Substitutions in a minibinder against a uracil-DNA glycosylase-like protein

The target was a uracil-DNA glycosylase-like domain-containing protein from the Terrabacteria group.

Target sequence: MKSKTEKLCHPLMPVWNEASKILILGTFPSVKSRETAFYYGNPRNRFWEVLAALLREPCPQEVSQKKEFLLKHGIAVFDVLKSCEIKGSSDASIRKPEPNDFSEIFRAAKIRAVFTNGKKAYEYYTRYCLADTGRESVCLPSTSPANAAVSLEKLIAAWTVVLQALQEK

Starting binder sequence: SEEAKIKAFFKIYRGLTEEEKQAVKEGFLAAKKTPEARREFLASFRRLAERVAAENGFSEETVELAVEFMYDGLVPYMTPAELAAR

Modelled complex:
């Protein structure tokens, strides 16, 4: 019996406004993020904790607080892929990746830097987006629970370039 | 490694003119569609990579890794016949 190919489409709107200063990209929302209808919704993902530590703020808990937290600090969030096809039920292989279009964000906001959350996002962005955007990304160590071997302190330290970009004029 | 391929790609890409970068963009988009366009794109990109490598003293390995990076990006679009020929 053959595995069925499934097309997955990105279900979330990007979080950004004209005051956004940086853009942080993952590859595609996790199952948990799709179930909770917001970015980095897996409670074991350290994305919110890392940013809260960098910005010296309480970690936001609710979706509305997370959106407000991002926007007031000039942080845009999206993902590299708009859609892809996956054969089988696991992350076995990605077929026909289709990148998101970032042109509206880059046109309407003065994005100083693009960051990719993890090596997979970095590779996919470079392969599928760079030629269109003309914007190189800075690869960050992943906040995903799959990267839990990296201590929180080391993860925060590696992410300090995000804070530096937010503080640049 | 994948990191090595990405580093090699950037060495080549940063040596391209803006016109050549546009051609790479358009060629890659076409290469998603047909086996013939994929072969043409990879050959064209290799020629650009060889020129950039010669101009900057980059090794043959840098050229090969950069081409492999682009090849890897096309694998998800390849037909079963293309994959079997490897």
């Amino acid at each position: 019996m053959k595995s069925k190919t499934e097309k997955l489409c990105h279900p979330l709107m990007p979080v950004w406004n004209e005051a956004s200063k940086i853009l942080i990209l993952g590859t595609f929302p996790s199952v948990k993020s799709r179930e909770t209808a917001f970015y980095y919704g897996n409670p074991r993902n350290r994305f919110w904790e890392v940013l809260a530590a960098l910005l010296r703020e309480p970690c936001p808990q609710e979706v509305s607080q997370k959106k407000e937290f991002l926007l007031k600090h000039g942080i845009a969030v999206f993902d590299v892929l708009k859609s892809c096809e996956i054969k089988g039920s696991s992350d076995a292989s990605i077929r026909k990746p289709e990148p998101n279009d970032f042109s509206e964000i880059f046109r309407a906001a003065k994005i100083r830097a693009v960051f990719t959350n993890g090596k997979k996002a970095y590779e996919y962005y470079t392969r599928y987006c760079l030629a269109d955007t003309g914007r190189e990304s800075v690869c960050l160590p992943s906040t995903s629970p799959a990267n839990a071997a990296v201590s929180l302190e080391k993860l925060i330290a590696a992410w300090t370039v995000v804070l530096q970009a937010l503080q640049e004029k | 490694s994948e990191e090595a391929k990405i580093k090699a790609f950037f060495k080549i890409y940063r040596g391209l003119t803006e016109e050549e970068k546009q051609a790479v963009k358009e060629g890659f988009l076409a290469a998603k569609k047909t086996p013939e366009a994929r072969r043409e794109f990879l050959a064209s990109f290799r020629r650009l990579a060889e020129r950039v490598a010669a101009e900057n003293g980059f090794s043959e390995e840098t050229v090969e890794l950069a081409v492999e990076f682009m090849y890897d990006g096309l694998v998800p679009y390849m037909t079963p016949a293309e994959l079997a020929a490897r």

All structures and effects on binding were computed rather than measured, each outcome reflecting how a predicted interface was rated.

1. As a result of F69L, predicted affinity decreased relative to the starting design, which served as the first parent. The substitution replaced an aromatic ring in binder helix 4 with a smaller aliphatic side chain. Neither design could be placed reliably on the target, so no contact could account for the difference. The parent was retained.

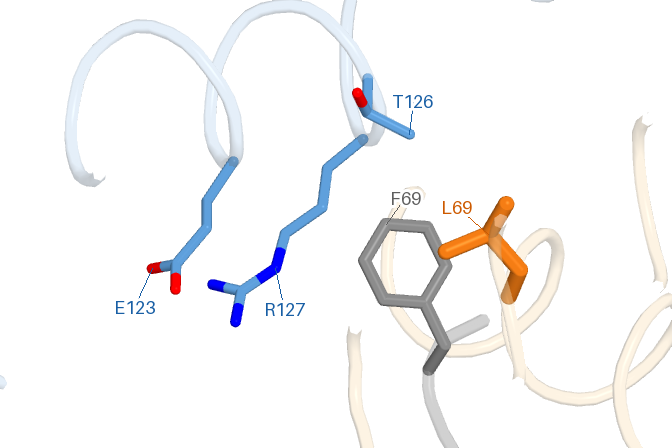
F69L near target E123, T126 and R127, with the old side chain in gray, the new one in orange and target residues in blue. In every panel, a dashed line is a polar contact in that particular model; only those that persist from model to model count as bonds in the text.

2. With I6D, the binder was expected to bind less strongly than the parent. A branched hydrophobic residue in helix 1 became a short, charged one, and the binding mode remained uncertain. Aspartate is generally unfavorable within helices and costly to bury, either of which may have contributed. I6 was kept.

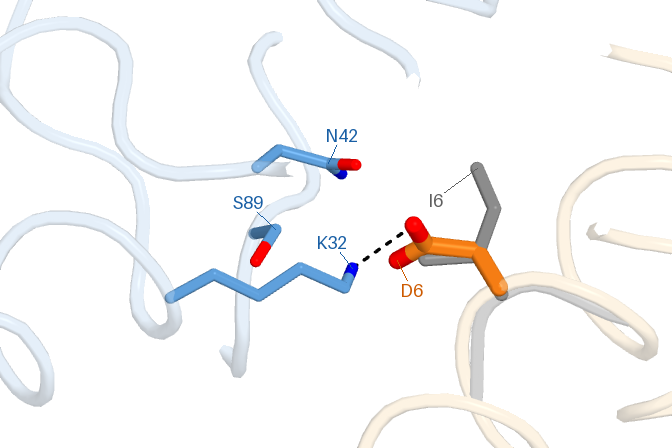
I6D with target K32, N42 and S89, the old binder laid onto the new pose.

3. Modelled binding under Y77D was impaired. This substitution exchanged a large aromatic side chain in helix 4 for a small carboxylate. Without a dependable pose for either design, lost target contact could not be distinguished from an effect on the binder's own fold. The variant was set aside.

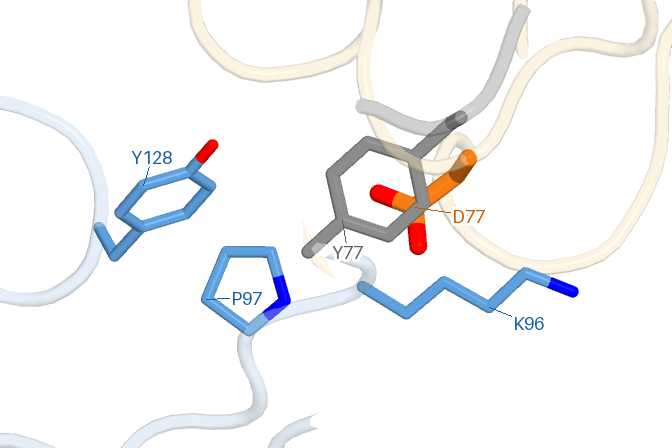
Y77D shown with target residues K96, P97 and Y128.

4. F9Q left the design a weaker binder in the prediction. Glutamine put a polar amide in place of a phenyl ring in helix 1. The loss of hydrophobic surface was a plausible cause, although neither complex was defined well enough to show it. F9 was retained.

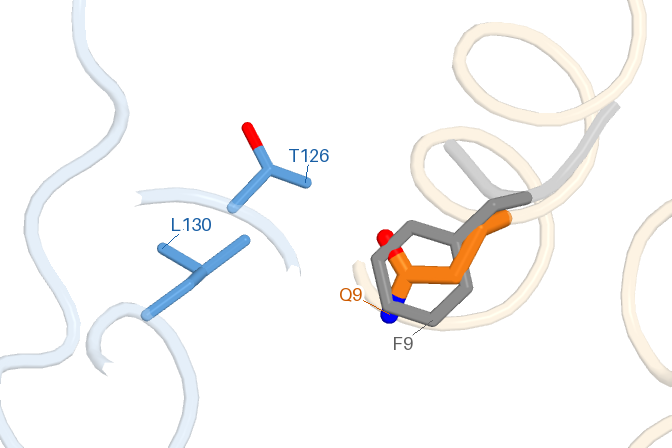
F9Q shown with target residues T126 and L130.

5. Against the parent, F69E was predicted to give a poorer binder. The ring in helix 4 gave way to a negatively charged side chain, and the binder again had no settled position on the target. No contacts were available to explain the outcome, and the starting design remained the parent.

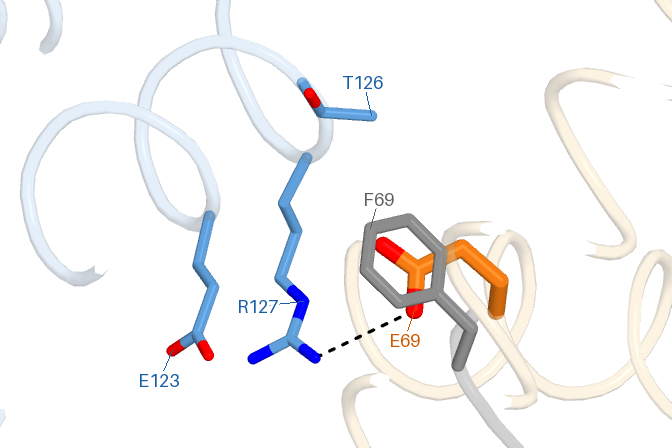
F69E shown with target residues E123, T126 and R127.

6. Under E2D, computed affinity for the target went up. Shortening this acidic side chain at the start of helix 1 gave a design that, unlike its parent, could be placed with confidence. D2 lay close to target E123, a pairing of like charges that did not itself explain the gain. E2D was carried forward.

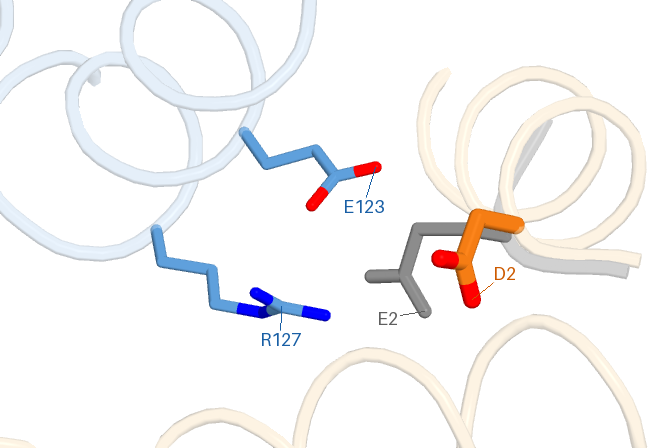
E2D shown with target residues E123 and R127.

7. As a result of L29R, predicted affinity increased. L29 in helix 2 had made no consistent contact with the target, whereas R29 formed a salt bridge with target D132. The longer, positively charged side chain probably helped by reaching a carboxylate with which leucine could not pair. This variant became the parent.

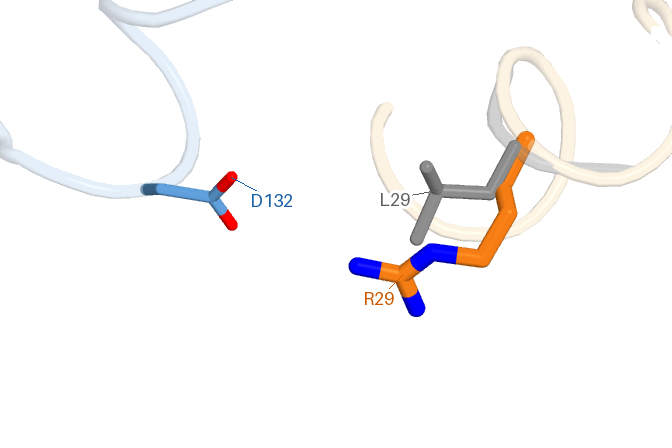
L29R shown with target residue D132.

8. With F69H, the binder was expected to bind far less strongly. In the parent, F69 rested against target T126 and R127, and its backbone formed a hydrogen bond to R127. With histidine, the complex no longer had a reliable pose. The more polar ring may have been a poor match for the nonpolar portions of those side chains. F69 stayed in the parent.

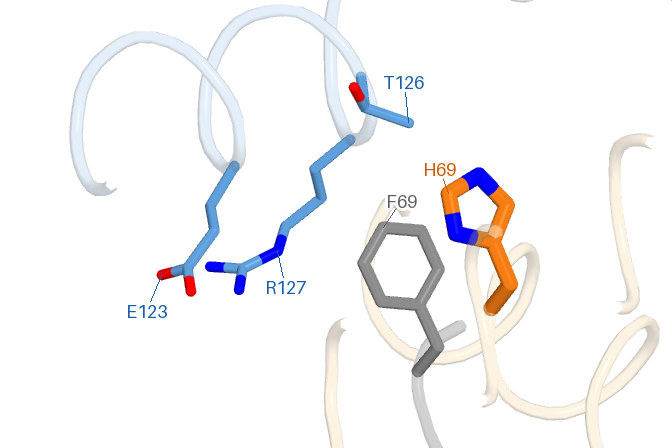
F69H shown with target residues E123, T126 and R127.

9. Modelled binding under F10V was impaired. F10 in helix 1 had packed against target T126, L130 and E136, while V10 only grazed Y122, T126 and E136. Elsewhere, binder K25 lost its salt bridge to target D132, and target Y128 lost both its packing with binder F28 and its hydrogen bond to the backbone of binder G73. Valine was probably too short to fill the site, allowing the binder to shift. It was not adopted.

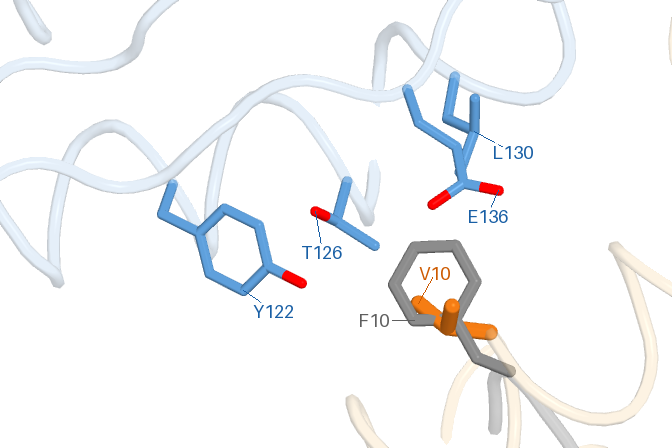
F10V shown with target residues Y122, T126, L130 and E136.

10. F10Y left the design a stronger binder in the prediction. Tyrosine preserved the ring's packing against target T126, L130 and E136 and added a hydrogen bond to T126. Taken with the valine result, this suggested that the site favored a large ring and that its partly polar surroundings could accommodate a hydroxyl. F10Y joined E2D+L29R in the parent.

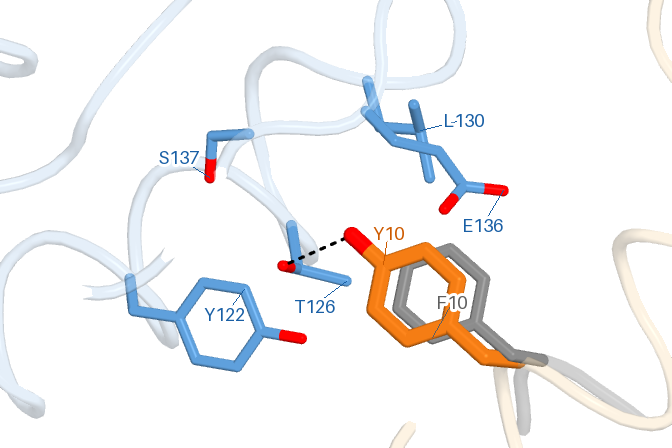
F10Y shown with target residues Y122, T126, L130, E136 and S137.

11. Against the parent, I6Y was predicted to give a much poorer binder. I6 had fitted against Y122, E123 and T126 on a target helix, and with tyrosine no trustworthy placement remained. The bulkier ring may have crowded the two helices apart. Together with I6D, this pointed to a preference for a nonpolar side chain of moderate size, and I6 was kept.

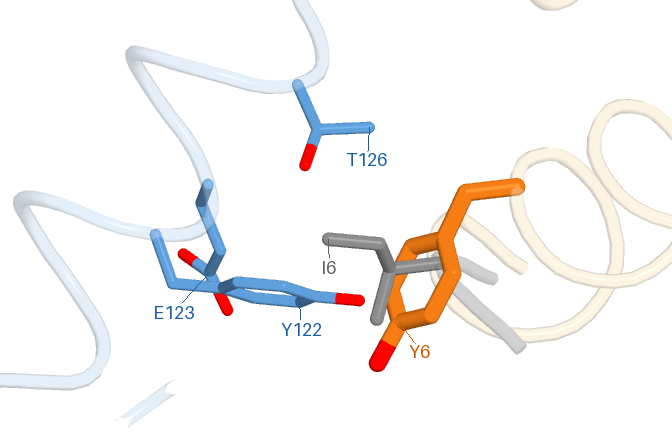
I6Y shown with target residues Y122, E123 and T126.

12. Under K25F, computed affinity went down sharply. K25 in helix 2 had lain against target A131 and D132 and formed a salt bridge with the latter. The variant had no well-defined binding mode. A rigid, uncharged ring could not replace the ion pair and may also have fitted badly where the flexible lysine had been. The parent was unchanged.

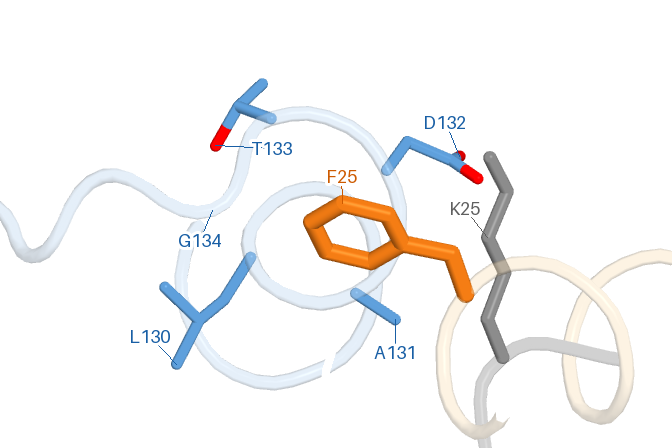
K25F shown with target residues L130, A131, D132, T133 and G134.

13. As a result of F9N, predicted affinity decreased greatly. F9 had covered target T126 and L130, a helical turn apart, and its replacement left the binder's position uncertain. Both amides tried here, glutamine and asparagine, had fared worse than phenylalanine, consistent with a patch that called for a large hydrophobic partner. F9 was retained.

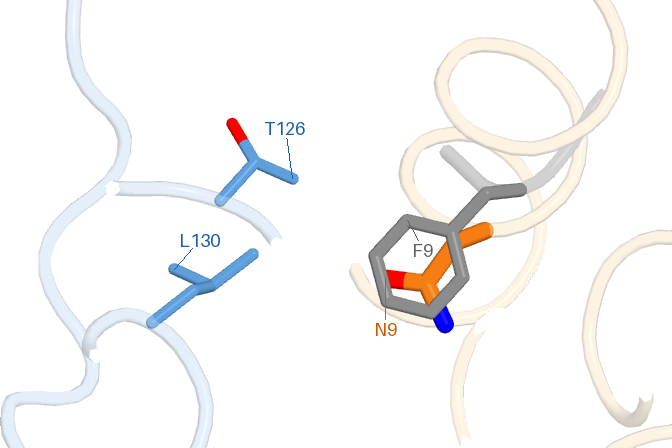
F9N shown with target residues T126 and L130.

14. With F69L, the binder was expected to bind more strongly than the parent. L69 kept the packing against target R127 but lacked F69's contact with T126 and its backbone hydrogen bond to R127. Elsewhere, binder D2 gained a salt bridge to target R127, while binder K25 and F28 gained packing against target T133 and A131, respectively. Binder Y10 lost its hydrogen bond to T126, and K25 lost its contact with A131 and its salt bridge to D132. The same substitution had been unfavorable in the starting design, so the benefit probably came from a repositioning that depended on one or more of the intervening substitutions. F69L was carried forward.

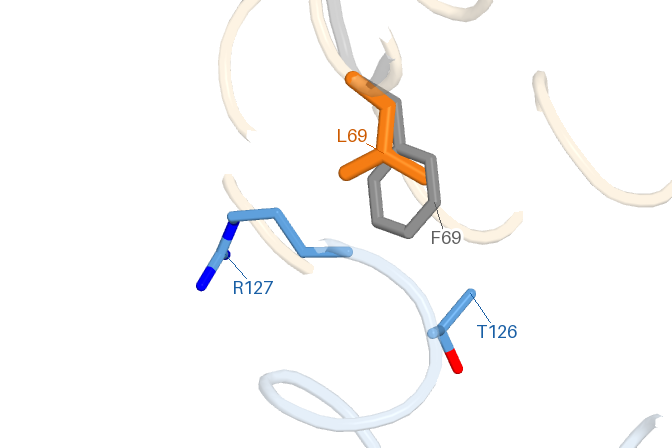
F69L with target T126 and R127, the old binder laid onto the new pose.

15. Modelled binding under K32H was impaired. Binder K32 in helix 2 had packed against target D132 and formed a salt bridge with it, whereas H32 made no lasting target contact. Binder K25 also lost its contact with target T133. Histidine, shorter and mostly uncharged at neutral pH, presumably lacked the reach and charge to engage the carboxylate. K32 was kept.

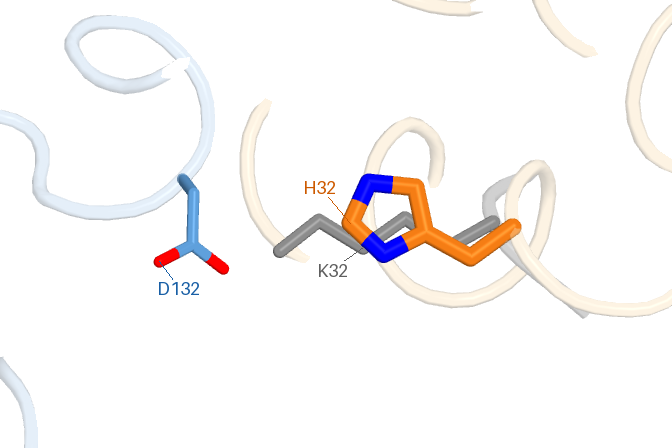
K32H shown with target residue D132.

16. K11L left the design a much weaker binder in the prediction. Neither lysine nor leucine at this helix 1 position touched the target consistently, although binder I6 lost its packing against target Y122. The contacts did not explain so large a decline, and an indirect effect on the helix remained only a possibility. The variant was discarded.

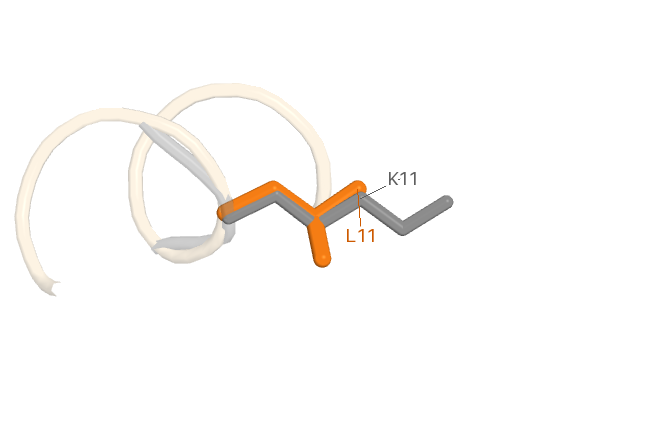
K11L, with no target residue close enough to be drawn.

17. Against the parent, L69H was predicted to give a far poorer binder. In place of leucine's contact with target R127, histidine packed against target T126 and formed a hydrogen bond to its backbone, while binder M70 gained contact with target A131. In helix 1, however, binder F9, Y10 and Y13 lost their packing against target T126, Y122 and L130, respectively. The new hydrogen bond apparently did not compensate for this disruption, in keeping with the earlier result for histidine here. L69 was retained.

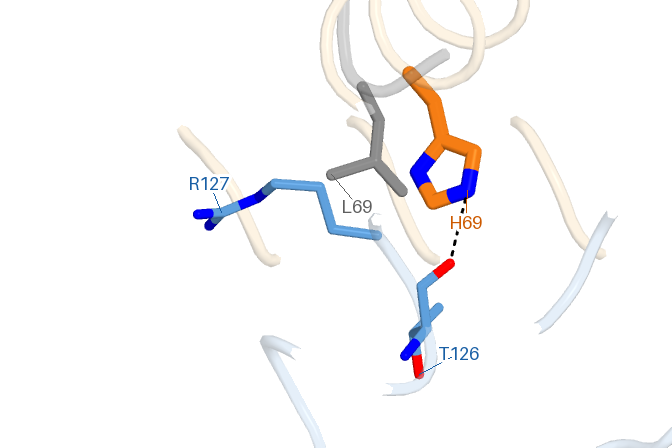
L69H shown with target residues T126 and R127.

The best design overall was variant 14, carrying E2D+F10Y+L29R+F69L. It was predicted to bind far better than the starting design, and its interface was modelled with confidence.

Final binder sequence: SDEAKIKAFYKIYRGLTEEEKQAVKEGFRAAKKTPEARREFLASFRRLAERVAAENGFSEETVELAVELMYDGLVPYMTPAELAAR

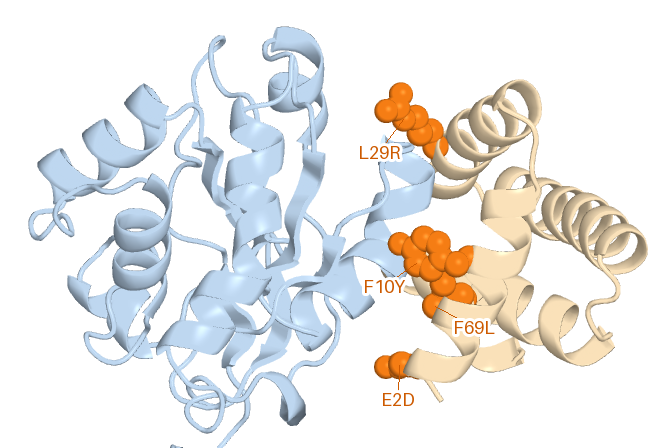
The whole final complex, with the target in pale blue, the binder in pale orange and the side chains of E2D+F10Y+L29R+F69L as orange spheres.

Taken together, the predictions favored a largely hydrophobic face on binder helix 1, set against target Y122, T126 and L130. Position 6 was best served by a medium-sized aliphatic residue, position 9 by phenylalanine, and position 10 by an aromatic ring. Tyrosine was preferred there, although its hydrogen bond did not persist in the final complex. Binder Y13 against target L130 and a salt bridge from binder R14 to target E136 extended this face, but neither position was varied.

On helix 2, the predictions favored long, positively charged side chains around target D132, with R29 and K32 forming salt bridges and K25 packing alongside the untested F28. Near target R127, they favored aspartate over glutamate at binder position 2, and leucine at position 69 only in the already improved background. Binder D72 and P76, also untested, completed the helix 4 contacts with target R127 and Y128, respectively.

The predictions disfavored aspartate or tyrosine at binder position 6, polar amides at 9, a small side chain at 10, histidine or glutamate at 69, and replacement of the lysines at 25 and 32 with rings. They also disfavored leucine at 11 and aspartate at 77, so lying outside the final interface did not make a position safe to change.